Designing a nanobody against the OCT domain of Obg

The target is the OCT domain of the GTPase Obg from Bifidobacterium longum. Its site spans strands, helices and loops, mixing acidic and hydrophobic side chains.

Target sequence: DEGGSALEFTVERRELGNGEVFFEVRGVKPERWVMQTNFDNDEAVGYLADRLAKLGVEDELRRKGAHPGDEVRIGRGARMVEFDWDP

Starting nanobody sequence: QLQLVESGGGLVQAGGSLRLSCTASGRTFSMGWFRQGPGKEREFVASITWSGLSTYYADSVKGRFTISRDNAKNTLYLQMNSLKSEDTAVYYCAKRKHGYSAVDGSSPNGYDVWGKGTRVTVSS

Computed backbone of the complex, before any changes:
């Protein structure tokens, strides 16, 4: 299954009590990569996006029903990063 | 090209309330409010993701200001309650450069389209 430990990452569609949804990305690599990114540096952001795409995160977001503008959260807790998905 | 137009500024007594609006001419993602007081640098007030699920506030306004949006109307709001004289400023709405930018939104460098501003004056 796509949430198994053999995958490098998982994407889960999360629904809030009010019907709003976001997409949660977990995995050692995507979580490390967001923590290493200076989001004020356009080159660094581009590199992060390329690495996430090559890992398959963007394809999996589409498969799980994400659309442009949906909120994506990578990681959890104090180190979680969220952004608008802009494929 | 995308344009942002703020409205709702004015003169209000301390302790009062105002609601600012910012209408966008097209689709935006995360947006924010900034303000610039006399002799000061532009400072972060609040930001919100496109979905509205995540919001962030400067410490100086937490509990008093609420950011929200209505995407069907392409409109961003800032509800300002319990206003203080130090809230006097020109308020600007702004659009994030990228969807992949971190969404806390506090750095003005992360924004690429800005409105012209609306003036808020809080009198004692």

All structures and outcomes here are a model's predictions, plausible but not verified by measurement. Residues are numbered sequentially along each chain, not by an antibody scheme. Every substitution is in the binder, and each variant is compared with the parent sequence, the best design so far.

Binder Leu53 rests against target Leu16, Glu20, Phe22 and Glu71. How does L53T stack up against the parent sequence?

Result: Behind it in predicted binding, so leucine stays. The model cannot place this variant reliably. Threonine may be too short and polar to cover the target's Leu16 and Phe22.

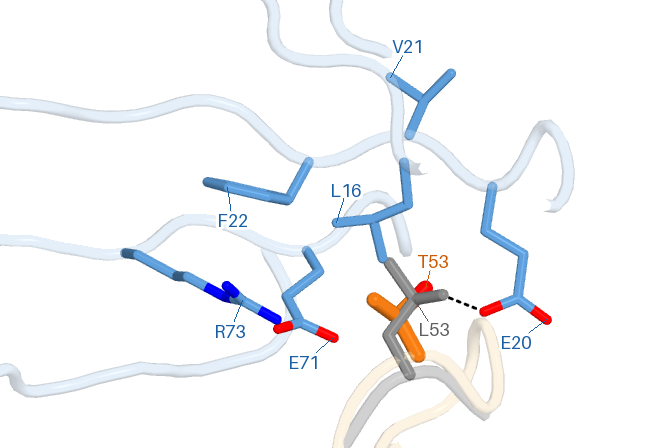
L53T, with the old side chain gray, the new one orange, and target residues including Leu16, Phe22 and Glu71 blue. Each close-up shows one of several predicted models, with close polar atoms joined by dashes; the text counts only contacts that most of the models share.

Binder Gly99 shares a backbone hydrogen bond with target Asp84. Does G99I sacrifice binding strength?

Result: No, predicted strength is about the same, and the parent sequence stands. Isoleucine loses that bond and only grazes target Val45 and Ala49. Gains elsewhere, including a salt bridge from binder Arg27 to target Asp86, may compensate.

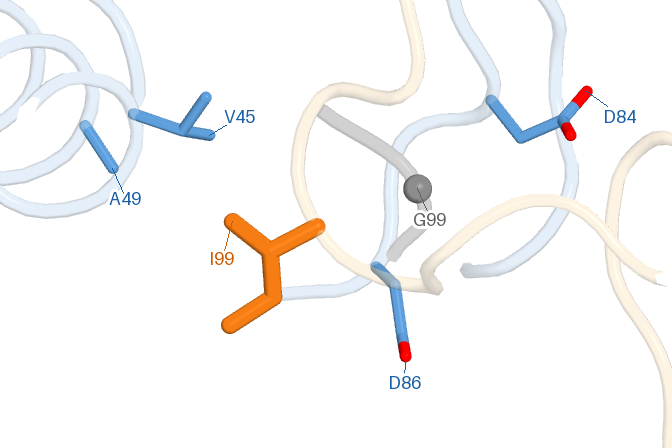
G99I beside target Val45, Ala49, Asp84 and Asp86.

Binder Phe29 lies against target Gly69, Asp84 and Asp86, while binder Asp104 and Asn109 make no lasting contact. Do F29Y, D104G and N109S together make a better binder?

Result: Yes, slightly better in the model, and all three carry forward. Tyr29 keeps the same partners, Gly104 still has none, and Ser109 brushes target Asp40 and Asp42. Shedding a negative charge may suit this acidic target, but no single substitution can be credited.

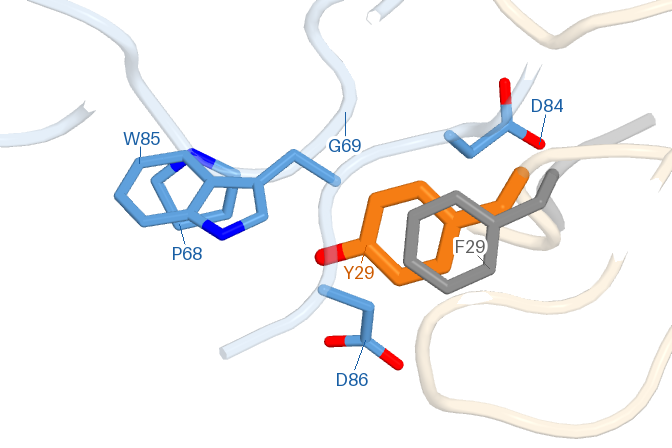
F29Y beside target Gly69, Asp84 and Asp86.

Binder Ala102 touches target Phe39. What is the expected binding outcome of A102P?

Result: Likely a slight improvement, and proline is adopted. It reaches target Val81 and Phe83 as well as Phe39, so its ring probably covers more of this hydrophobic patch than a methyl group can.

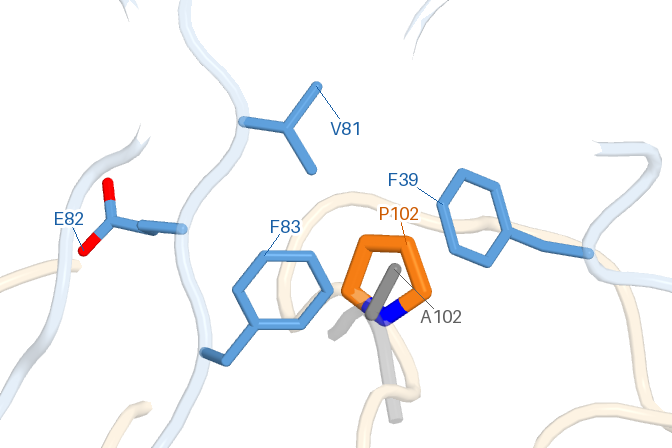
A102P beside target Phe39, Val81 and Phe83.

Binder Ser30 makes two hydrogen bonds to target Asp84, one through its backbone. Is S30K an upgrade?

Result: No, a large predicted downgrade, so serine stays. No dependable arrangement of the complex emerges. Although lysine's charge complements aspartate, its long chain probably cannot reproduce the close bonding of a small hydroxyl.

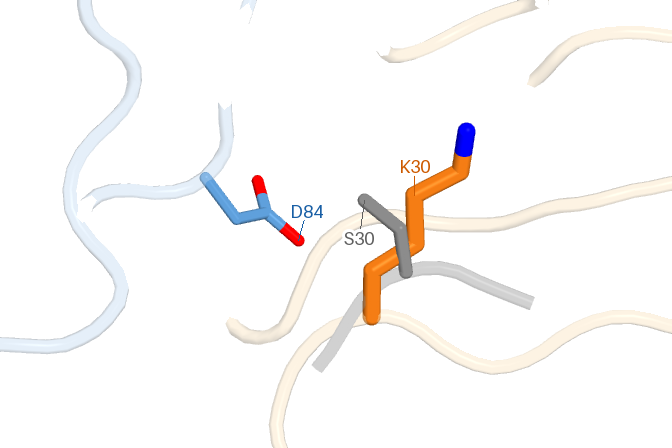
S30K beside target Asp84.

Binder Thr49 touches target Glu71, binder Tyr56 lies against and hydrogen-bonds to target Glu82, and binder Ser101 grazes target Phe83. How does the variant with T49R, Y56H and S101L compare with the parent sequence?

Result: Behind it in computed binding, and none is kept. Arg49 forms salt bridges with target Glu71 and Asp84, and Leu101 meets target Val45 and bonds backbone to backbone with Asp84. However, His56 has no stable partner, and binder Ser30 loses its backbone bond to Asp84. These losses may outweigh the gains, though the three effects cannot be separated.

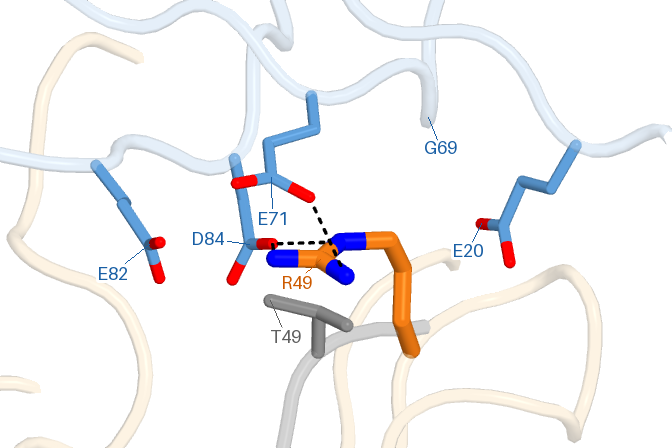
T49R beside target Glu71, Glu82 and Asp84.

Binder Ser109 now hydrogen-bonds to target Asp40. Does S109D cost binding strength?

Result: Yes, predicted strength falls, and serine remains. The aspartate sits against Asp40, probably trading a hydrogen bond for repulsion between like charges.

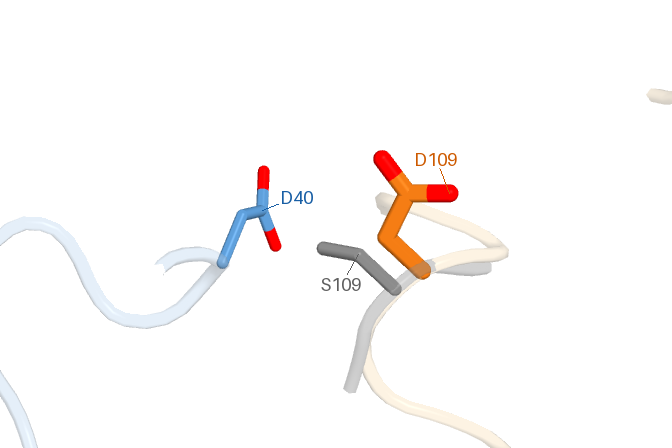
S109D beside target Asp40.

Binder Tyr29 contacts target Pro68, Gly69, Asp84 and Asp86. Does the reversion Y29F make a better binder?

Result: Yes, it is predicted to bind slightly better, and Phe29 carries forward. The ring keeps the same partners, so the contacts do not explain the gain. This suggests that tyrosine was not what helped the earlier variant carrying D104G and N109S.

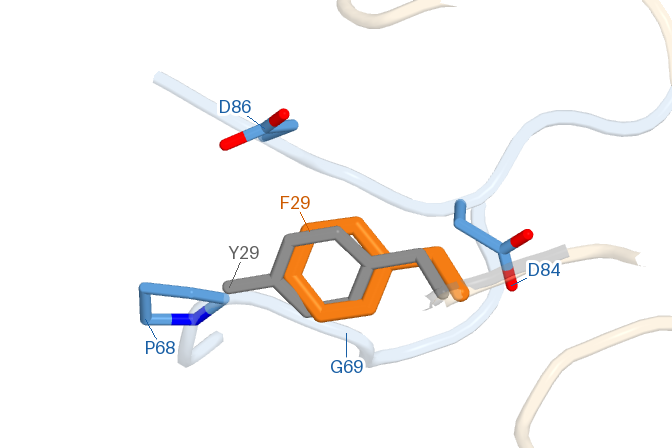
Y29F beside target Pro68, Gly69, Asp84 and Asp86.

Binder Tyr56 hydrogen-bonds to target Glu82. What binding outcome is expected from Y56R?

Result: Likely comparable to the parent sequence, which keeps tyrosine. Arginine forms a salt bridge with Glu82, but binder Ser54 loses hydrogen bonds to target Arg73 and Glu82, perhaps cancelling the benefit.

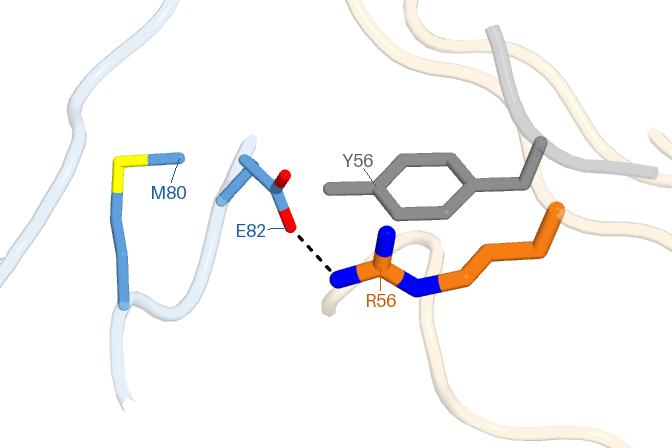
Y56R beside target Met80 and Glu82.

With Phe29 restored, binder Ser109 still hydrogen-bonds to target Asp40. Is S109D an upgrade in this background?

Result: No, a modelled downgrade again, and it is discarded. This time the aspartate only skims target Asp40 and Asp42. The hydrogen bond is gone, and an added negative charge probably remains unwelcome near these acids.

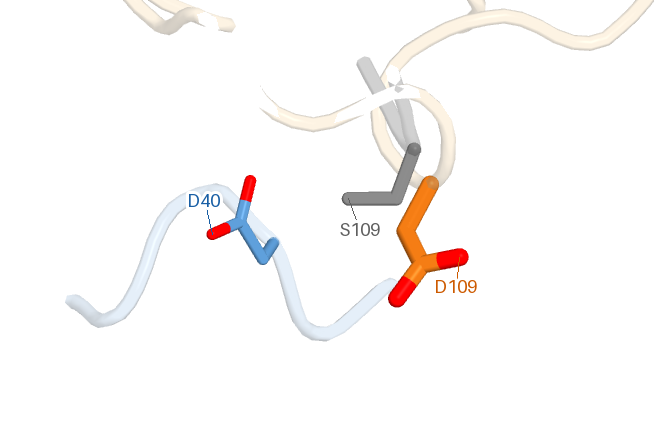
S109D beside target Asp40.

Binder Pro102 sits against target Phe39, Val81 and Phe83. How does P102W stack up against the parent sequence?

Result: Far ahead in predicted binding, and tryptophan is adopted. It keeps Phe39 and Val81 and exchanges Phe83 for target Glu82, which it both touches and hydrogen-bonds to. Binder Val103 also settles against Glu82. The indole probably suits this spot by offering a broad hydrophobic face together with an NH donor.

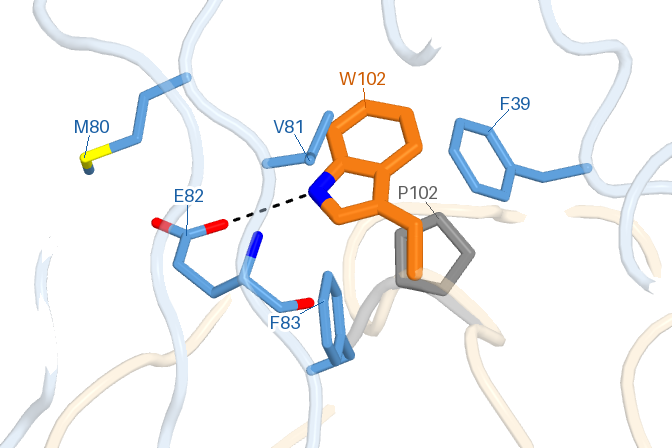
P102W beside target Phe39, Val81, Glu82 and Phe83.

Binder Trp102 covers target Phe39, Val81 and Glu82, hydrogen-bonding to the last. Does W102A sacrifice binding strength?

Result: Yes, predicted strength drops sharply, so tryptophan stays. Alanine reaches only Phe39, supporting the inference that the large ring's additional contacts matter.

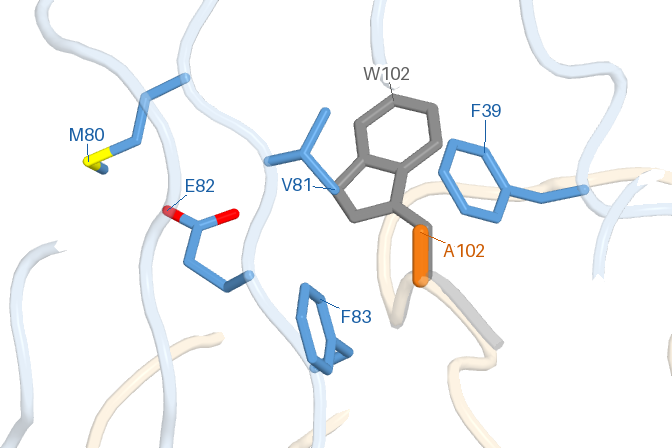
W102A beside target Phe39, Val81, Glu82 and Phe83.

Binder Tyr100 nestles among target Ala49, Leu52, Glu58 and Phe83 and hydrogen-bonds to Glu58. Does Y100F make a better binder?

Result: No, it is predicted to bind worse, and tyrosine remains. Phenylalanine touches the same residues but lacks the hydroxyl, so the missing bond to Glu58 is the likely cause.

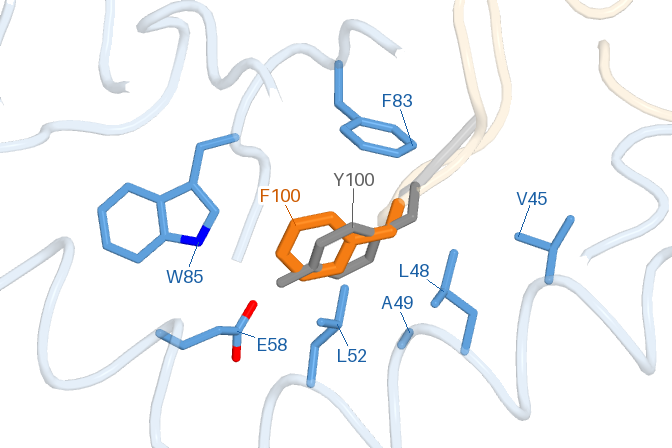
Y100F beside target Ala49, Leu52, Glu58 and Phe83.

Binder Trp102 still spans target Phe39 and Val81 and bonds to Glu82. What is the expected binding outcome of W102K?

Result: Likely severely impaired, and the parent sequence stands. Lysine touches Phe39 and Val81 but does not engage Glu82, despite their opposite charges. A thin, flexible chain appears to be a poor replacement for the rigid indole.

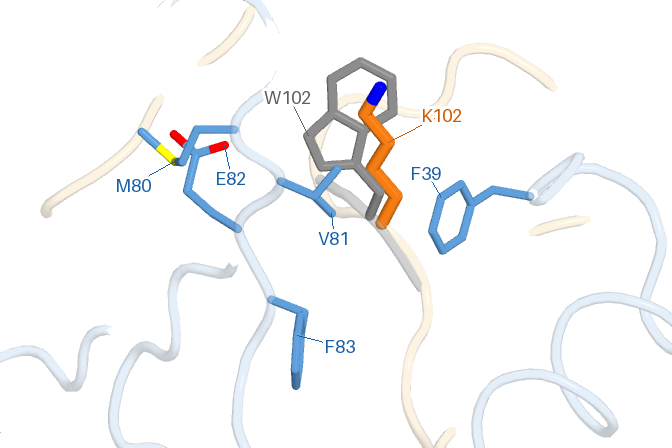
W102K beside target Phe39, Val81, Glu82 and Phe83.

The best design overall carries A102W, D104G and N109S, and is predicted to bind far better than the starting nanobody.

Final sequence: QLQLVESGGGLVQAGGSLRLSCTASGRTFSMGWFRQGPGKEREFVASITWSGLSTYYADSVKGRFTISRDNAKNTLYLQMNSLKSEDTAVYYCAKRKHGYSWVGGSSPSGYDVWGKGTRVTVSS

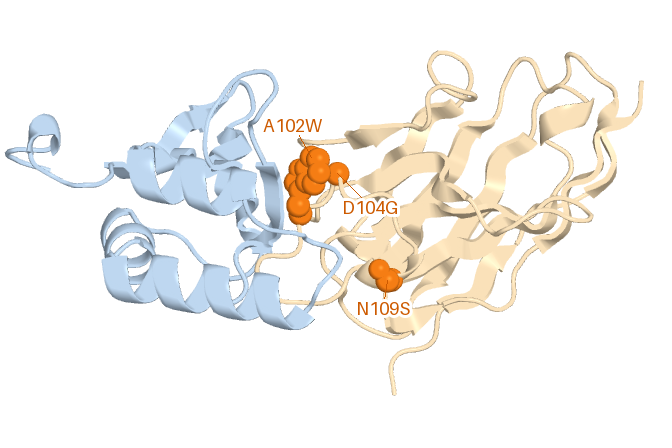
The final complex, with the target pale blue, the binder pale orange, and side chains that differ from the start as orange spheres.

Against this target, the predictions favor aromatic side chains that both cover hydrophobic surface and donate a hydrogen bond to an acid. Binder Trp102 does this at target Phe39, Val81 and Glu82, and binder Tyr100 at target Ala49, Leu52, Phe83 and Glu58. They also favor a small serine at binder position 30 for target Asp84, a hydrophobic leucine at 53 for target Leu16 and Phe22, and, slightly, phenylalanine over tyrosine at 29. Binder Thr49, Ser51 and Ser54 add hydrogen bonds to target Glu71, while either tyrosine or arginine at 56 serves target Glu82.

In the binder, the predictions argue against shrinking Trp102 or Leu53, removing the hydroxyl of Tyr100, or placing an acid at 109. Positive charge alone is no shortcut on this acidic surface: lysine fares far worse at both 30 and 102, where shape and well-placed hydrogen bonds appear to matter more.